Side-chain edits in a minibinder against a putative N-acetylmannosamine-6-phosphate 2-epimerase

The binder covered a mostly helical surface of a putative N-acetylmannosamine-6-phosphate 2-epimerase from Actinomycetes, where several alanines and a leucine lay among polar, charged and aromatic residues.

Target sequence: MLTREEHLAALRHGLVVSCQAYPGEPLRRADVTAAMAQAVVEGGACAVRVQGTADIAATRQAVDVPIIGLIKYGHDGVYITPSVAHARACVLAGADIVAIDATLRPRGNNETFADAVTAIHEEFPWALVMADCASLEDAVAAEAAGADIIGTTLAGYTPGYAHAREKTAGPDVEFIKEVIAQVHAPVLVEGRLHHPEDVENVLALGAYAACVGTAITHPTTITSWFVPGSNK

Starting binder, 79 residues: METLEEKLRLFVKLKPKKGLTLSEFLIIVQKYLSEEQPDEDEYVEILEKVVFSEEGSVSFSEKEKKMIREYLEIFKEEQ

Co-folded model of the target and the binder:
Amino acid sequence: MLTREEHLAALRHGLVVSCQAYPGEPLRRADVTAAMAQAVVEGGACAVRVQGTADIAATRQAVDVPIIGLIKYGHDGVYITPSVAHARACVLAGADIVAIDATLRPRGNNETFADAVTAIHEEFPWALVMADCASLEDAVAAEAAGADIIGTTLAGYTPGYAHAREKTAGPDVEFIKEVIAQVHAPVLVEGRLHHPEDVENVLALGAYAACVGTAITHPTTITSWFVPGSNK
Amino acid sequence: METLEEKLRLFVKLKPKKGLTLSEFLIIVQKYLSEEQPDEDEYVEILEKVVFSEEGSVSFSEKEKKMIREYLEIFKEEQ
């Protein structure tokens, strides 16, 4: 089993690929997720991001790279790994790194993000916690709580933010710059990375790693970009 | 002809003999699962039965048993 330091080193200046099908989609199967993970690793991904205990477990059997695991549960507010029990389940399923919504929004279960960080670090000393953040305030608070990796995952996806911005073609560069300037933990940039240049650009800004999902592993969305008249 | 329950009882017995953590144990069991492709509901029921048996009391601490129960509840939620 690799150390915490070895898992962090594996991510440095690399591409992480998010392998997640949405509920009800044809590709929403653990064996398909594992095969997708194998394919992106063969293509040069340094790690994969995977949702759900069955998918994490199948992916753990299929690849040797670090797995960032999460569990989506519920519909409102915080739904990315919304409890300490969900975080534990990610690690037990085989994740090396657990991704947890670190926004300052209410969780609805009397727990805090810091409670999850404390529990994971005490119970699984080798495991890392990634904070999925939407704002600079989230990122600063998550680092203070002991998060090992700060993610820009939720930028533009919290209420009021995504609707206030037109569909920006690329990543939120100003948010990314602010986070990199203010936190000392490794920053993993995720969100609206659609082209290889986007990855190069965020790494040049000082991101520790970049994560691409939709543009690599979501053929439903990718297909919609190619359909004649899709920009309508 | 070994049943799934008999195979899982063997894995439970191996845990303390090999000094496996709960995570290491579950990874081995999940690897076996991916090869055998059992009914997931049956697997969950058998694993609960075996973990909370007298054998399980030797192989798992009370904290580990609590974690297994939480894990299986979440696994069932997702199905």
């Amino acid at each position: 089993m690799l150390t915490r330091e070895e898992h962090l080193a594996a991510l440095r200046h690399g591409l992480v690929v998010s392998c997640q099908a949405y509920p009800g989609e044809p590709l929403r199967r653990a064996d398909v997720t594992a095969a997708m993970a194998q394919a992106v690793v063969e293509g040069g991904a340094c790690a994969v991001r995977v949702q759900g205990t069955a998918d994490i477990a199948a992916t753990r059997q299929a690849v040797d790279v670090p797995i960032i695991g999460l569990i989506k549960y519920g519909h409102d507010g915080v739904y990315i790994t919304p409890s300490v029990a969900h975080a534990r389940a990610c690690v037990l399923a085989g994740a090396d790194i657990v991704a947890i919504d670190a926004t300052l929004r209410p969780r609805g279960n009397n727990e805090t993000f810091a409670d999850a960080v404390t529990a994971i670090h005490e119970e699984f000393p080798w495991a890392l916690v990634m904070a999925d953040c939407a704002s600079l305030e989230d990122a600063v608070a998550a680092e203070a709580a002991g998060a090992d990796i700060i993610g820009t995952t939720l930028a533009g996806y919290t209420p009021g933010y995504a609707h206030a911005r037109e569909k920006t073609a690329g990543p939120d560069v100003e948010f990314i710059k602010e986070v990199i300037a203010q936190v000392h933990a490794p920053v993993l940039v995720e969100g609206r990375l659609h082209h290889p240049e986007d990855v190069e650009n965020v790494l040049a800004l000082g991101a520790y790693a970049a994560c691409v999902g939709t543009a690599i592993t979501h053929p439903t969305t990718i297909t919609s970009w190619f359909v004649p008249g899709s920009n309508k | 002809m070994e049943t799934l329950e008999e195979k899982l009882r063997l894995f439970v017995k191996l845990k303390p003999k090999k000094g496996l953590t709960l995570s290491e144990f579950l990874i081995i069991v999940q690897k076996y699962l991916s090869e055998e492709q059992p009914d997931e509901d049956e697997y969950v029921e058998i694993l609960e039965k075996v973990v909370f048996s007298e054998e399980g009391s030797v192989s798992f601490s009370e904290k580990e048993k609590k974690m297994i129960r939480e894990y299986l509840e979440i696994f069932k939620e997702e199905q």

All structures and outcomes described here were computed, and none was confirmed by experiment.

The starting binder met the target through helices 2 and 5. On helix 2, L22 and L26 lay against target L92, while I27, Q30 and K31 reached target A57 or Q61. Helix 5 stretched from K63, beside target E123, to E78, beside target G52 and T53.

The first variant, L26I/Q30G/I74V/E78P, was computed to be strongly unfavorable. Originally, I74 had rested against target A85, H86 and A89, and E78 had hydrogen-bonded to the backbone and side chain of target T53. The variant could not be placed reliably, so its contacts were unknown. Proline cannot reproduce those hydrogen bonds, and both it and glycine may have destabilized their helices.

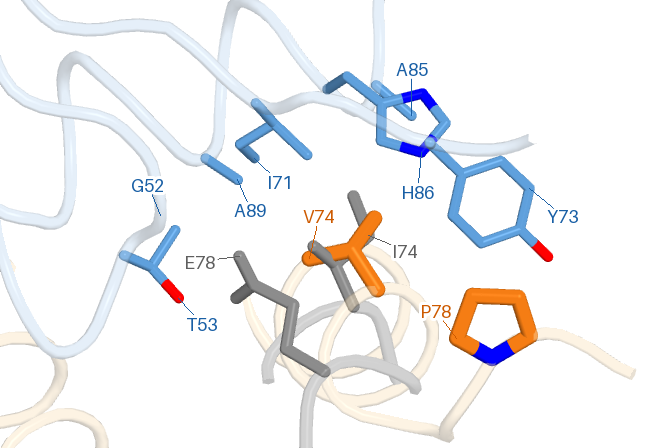
I74V/E78P near target T53, A85, H86 and A89, with old side chains in gray, new ones in orange and target residues in blue. In every panel, a dashed line is a polar contact in that particular model; the discussion ignores those that don't recur across predictions.

E70M/Y71S/E78H was also computed to be highly unfavorable. It removed the salt bridge from E70 to target R88, the Y71 ring that had covered target T53, A89, L92 and A93, and the E78 carboxylate. No dependable binding mode emerged, and any of these losses could have been responsible.

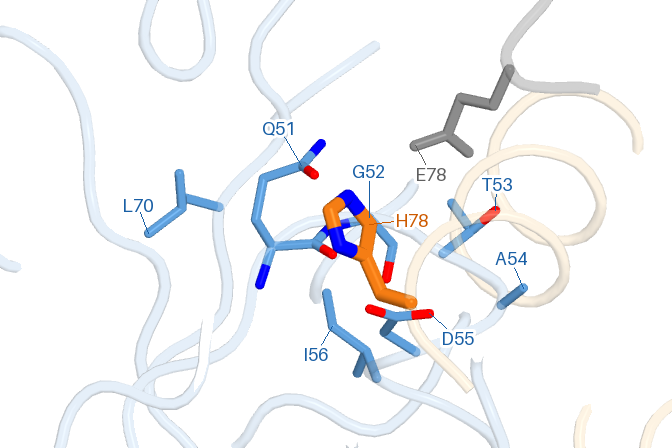
E78H near target G52, T53 and A54, with the variant laid onto the earlier design's pose.

For M67E/Y71W/I74M/E78I, the computed effect was very unfavorable. M67 had lain against target R88, E123 and F124. The new arrangement was uncertain, but a glutamate there might have been repelled by target E123, and isoleucine at binder position 78 offered no side-chain hydrogen bonds.

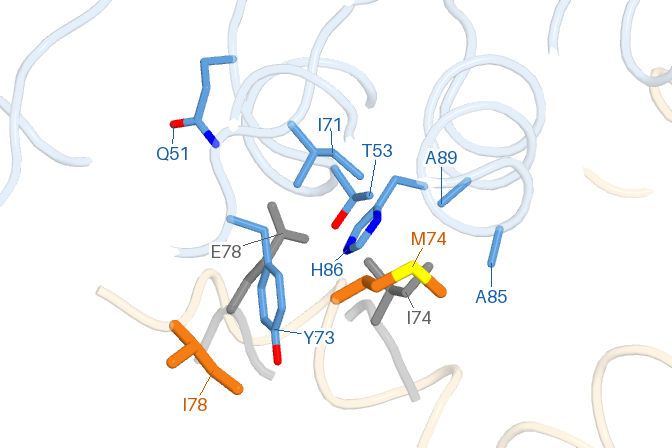
I74M/E78I beside target T53, I71, A85, H86 and A89.

K63R/E77D/E78W was computed to be unfavorable by a wide margin. K63 had contacted target E123, and E77 target Y73. Both replacements preserved charge, making the bulky tryptophan at position 78 the likeliest cause, although no trustworthy complex was available to check this.

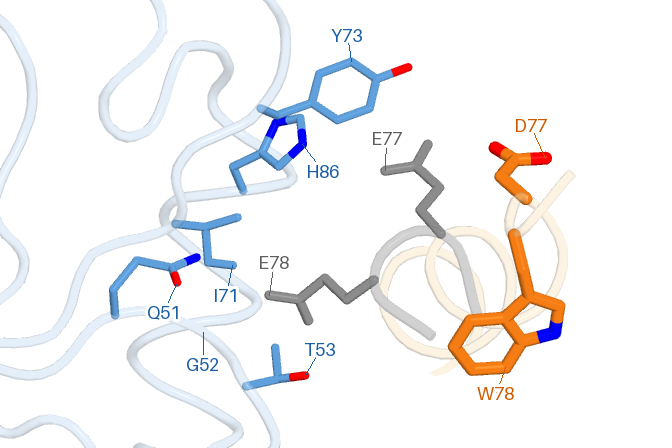
E77D/E78W near target T53, Y73 and H86, with the variant laid onto the earlier design's pose.

The variant K31T/M67W/I74K/E78F gave a strongly unfavorable computed result, leaving the starting binder as the best design so far. It shortened a side chain that had met target Q61, put a charge in place of nonpolar I74 and introduced two large rings. Its position on the target was unresolved. Every variant up to this point had replaced E78, suggesting that the glutamate mattered, though it had never been changed alone.

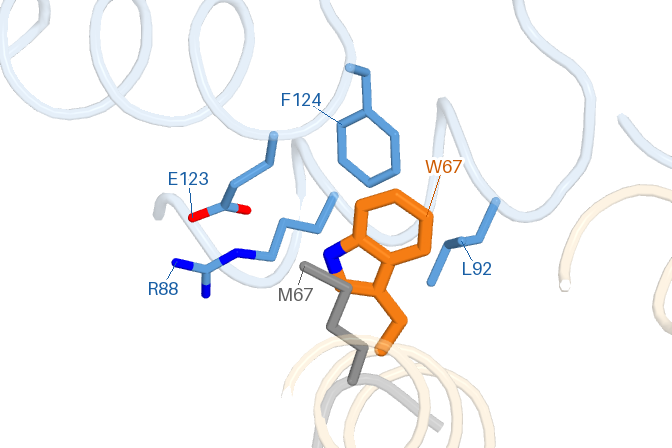
M67W near target R88, L92, E123 and F124, with the variant laid onto the earlier design's pose.

Q30N/Y71F/F75R was computed to be favorable and became the best design so far. F71 retained the tyrosine's contacts with target T53, A89, L92 and A93, suggesting that this largely nonpolar patch had no need of a hydroxyl. R75 settled against target A54, which F75 had only grazed, whereas the shorter N30 drew back from target A57. Binder E78 also gained contact with target I71. The benefit could not be assigned to one edit.

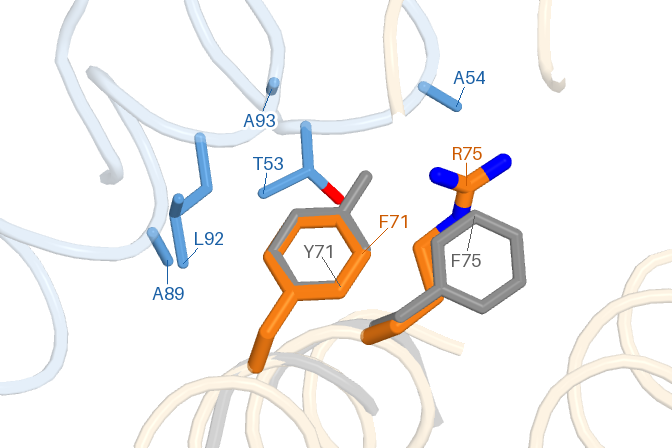
Y71F/F75R beside target T53, A54, A89, L92 and A93.

Added to that design, S34V/I68M/Q79M was computed to be unfavorable. V34 reached target A58 and Q61, where serine had made no lasting contact, while positions 68 and 79 stayed off the interface. Elsewhere, binder I27 lost contact with target R60, and binder E78 with target I71. The contacts did not clearly explain the decline.

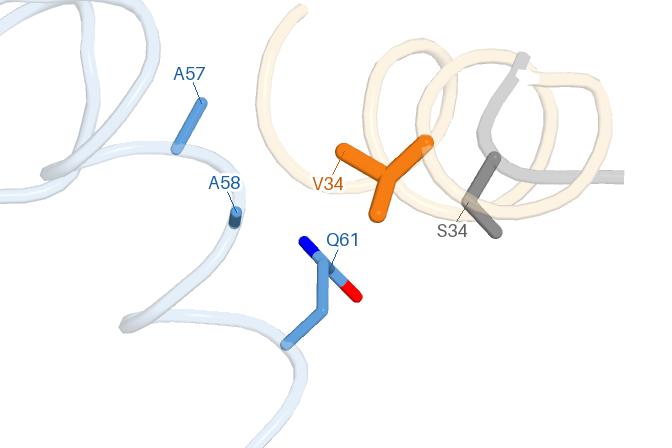
S34V beside target A57, A58 and Q61.

L26Y/I27V/M67F/E77Q had an unfavorable computed effect. Y26 still met target L92, and Q77 kept the glutamate's contact with target Y73 and hydrogen bond to target H86. However, V27 lost the contact with target R60 and a backbone hydrogen bond to target Q61, and F67 no longer reached target F124. The shorter valine or the rigid rings may have fitted less well.

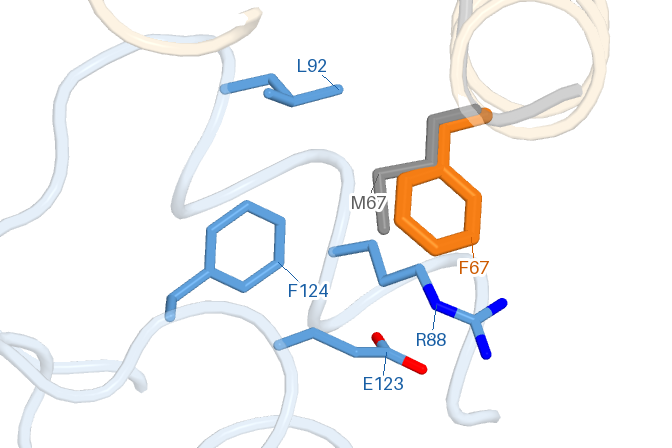
M67F among target R88, L92, E123 and F124.

R9A/S23A/E77A was computed to be roughly neutral and was not carried forward. Position 9 lay off the interface, and A23 touched target W126 as serine had. A77 gave up the interactions with target Y73 and H86, which therefore appeared dispensable.

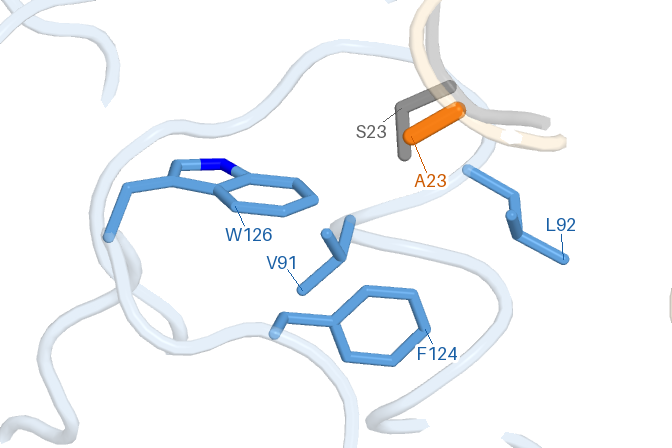
S23A near target V91, L92, F124 and W126.

E40V/M67D/E77M was computed to be markedly unfavorable. D67 formed a salt bridge with target R88 but, unlike methionine, brought a negative charge close to target E123. Repulsion and the cost of partly burying a carboxylate may have outweighed the new pairing. In addition, M77 lost the hydrogen bond to target H86, V40 lost a marginal contact with target A54, and helix 2 lost interactions with target W126 and Q61.

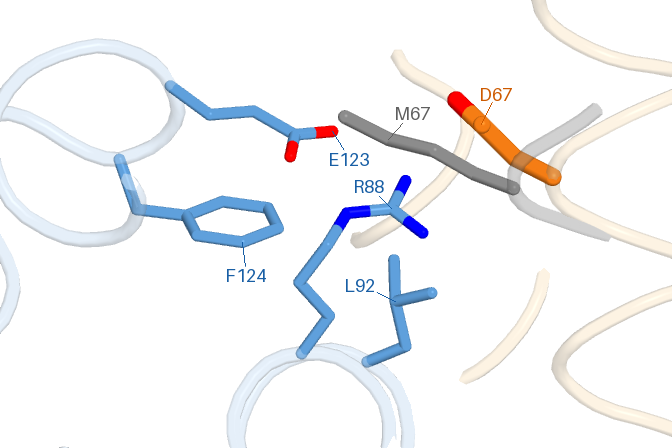
M67D among target R88, L92, E123 and F124.

The computed effect of K17E/S23A/L26M/S34V was favorable, and all four edits were carried forward. A23 and M26 preserved contacts with target W126 and L92, respectively, and position 17 remained off the interface. V34 added nonpolar contact with target A57, A58 and Q61. That packing plausibly helped, but S34V had already appeared in an unfavorable variant and S23A in a neutral one, so neither guaranteed a gain.

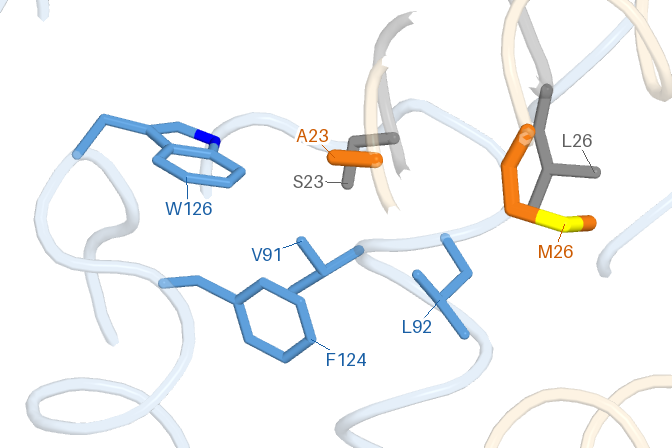
S23A/L26M beside target V91, L92, F124 and W126.

Against this new best design so far, N30E/F71W/E78D was computed to be strongly unfavorable. N30 had by then formed a hydrogen bond to the backbone of target L92. E30 lost it, probably because a carboxylate cannot donate one. W71 kept target A89 and L92 but lost T53 and A93. The shorter D78 still hydrogen-bonded to target T53 but no longer packed against it, so even chemically similar replacements seemed to loosen the fit.

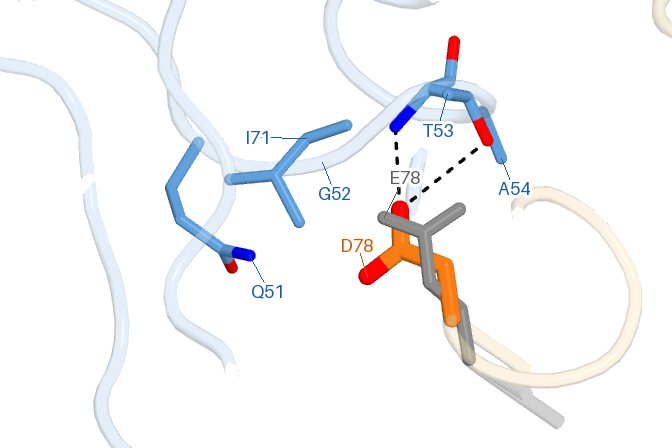
E78D near target Q51, G52, T53, A54 and I71.

L4V/P16K/L33A was computed to be favorable and was adopted as the best design so far. None of these positions made lasting contact with the target before or after, and binder R75 lost its contact with target A54, so direct contacts at the edited sites did not explain the gain. Removing a proline from helix 1 or altering the binder's internal packing may have helped indirectly.

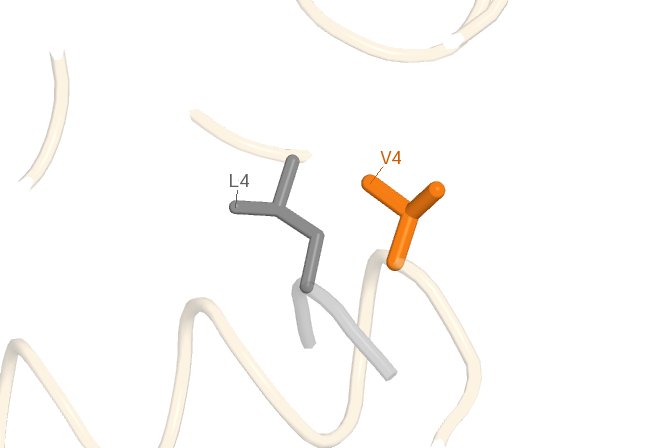
L4V, with the old binder laid onto the new pose and no target residue close enough to be drawn.

For L22A/N30H/E78R, the computed outcome was unfavorable. Alanine scarcely reached target L92, against which L22 had rested. N30 had been hydrogen-bonding to the backbones of both target L92 and A93, and histidine kept only the former bond. R78 lost all of the glutamate's interactions with target G52 and T53, consistent with that site preferring a hydrogen-bond acceptor.

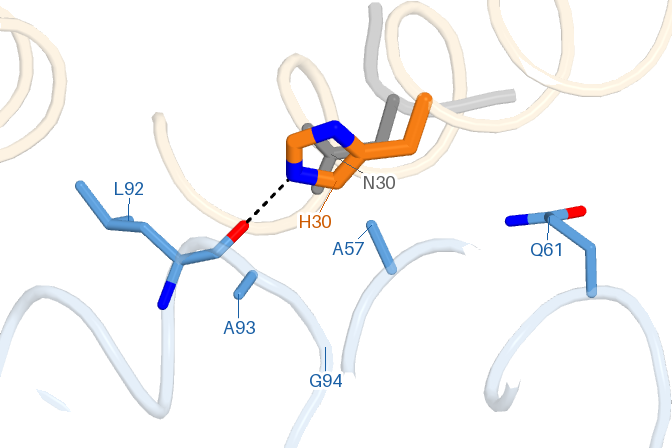
N30H near target A57, Q61, L92, A93 and G94.

I27K/N30G/F71K/E77N was computed to be very unfavorable. I27 and E77 had been making only glancing contacts, so the more probable causes were the loss of the N30 amide and the exchange of F71 for a charged residue at the nonpolar patch. The modelled complex was too uncertain to reveal new contacts.

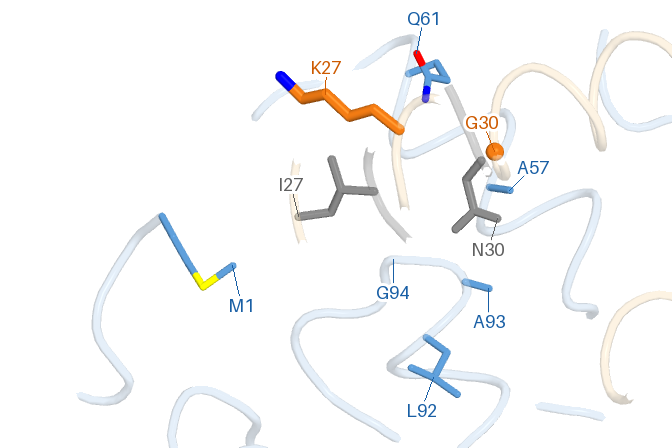
I27K/N30G near target M1, A57, Q61, L92 and A93.

The best design overall carried L4V/P16K/K17E/S23A/L26M/Q30N/L33A/S34V/Y71F/F75R. It was computed to be far more favorable than the starting binder, and its interface was predicted with confidence.

Final sequence: METVEEKLRLFVKLKKEKGLTLAEFMIIVNKYAVEEQPDEDEYVEILEKVVFSEEGSVSFSEKEKKMIREFLEIRKEEQ

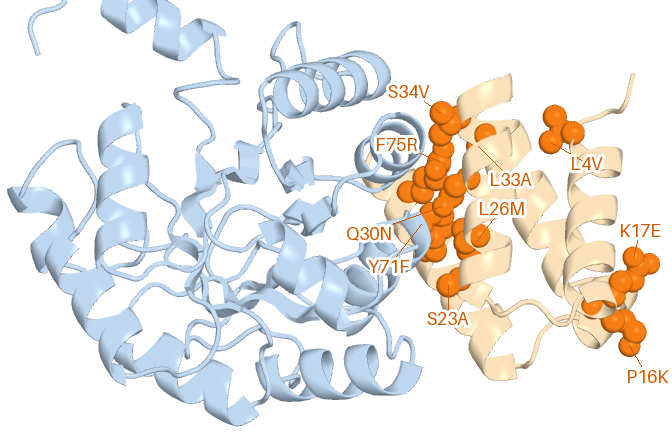
The whole final complex, with the target in pale blue, the binder in pale orange and side chains that differ from the start as orange spheres.

Because edits always came in groups, preferences at single positions remained inferences. On binder helix 5, the predictions favored phenylalanine at 71 over target T53, A89, L92 and A93, and glutamate at 78 to pack against and hydrogen-bond with target T53. The favored designs also kept nonpolar I74 against target A85, H86 and A89, uncharged M67 beside target R88 and E123, and E70 paired with target R88. On helix 2, the predictions favored aliphatic side chains at 22 and 26 around target L92, asparagine at 30 to bond with the target backbone, and valine at 34 against target A57, A58 and Q61. Binder position 23 accepted serine or alanine, and position 77 appeared tolerant. The predictions went against variants that replaced E78, put a small polar, charged or larger side chain at 71, placed an acid or aromatic ring at 67, or introduced glycine at 30.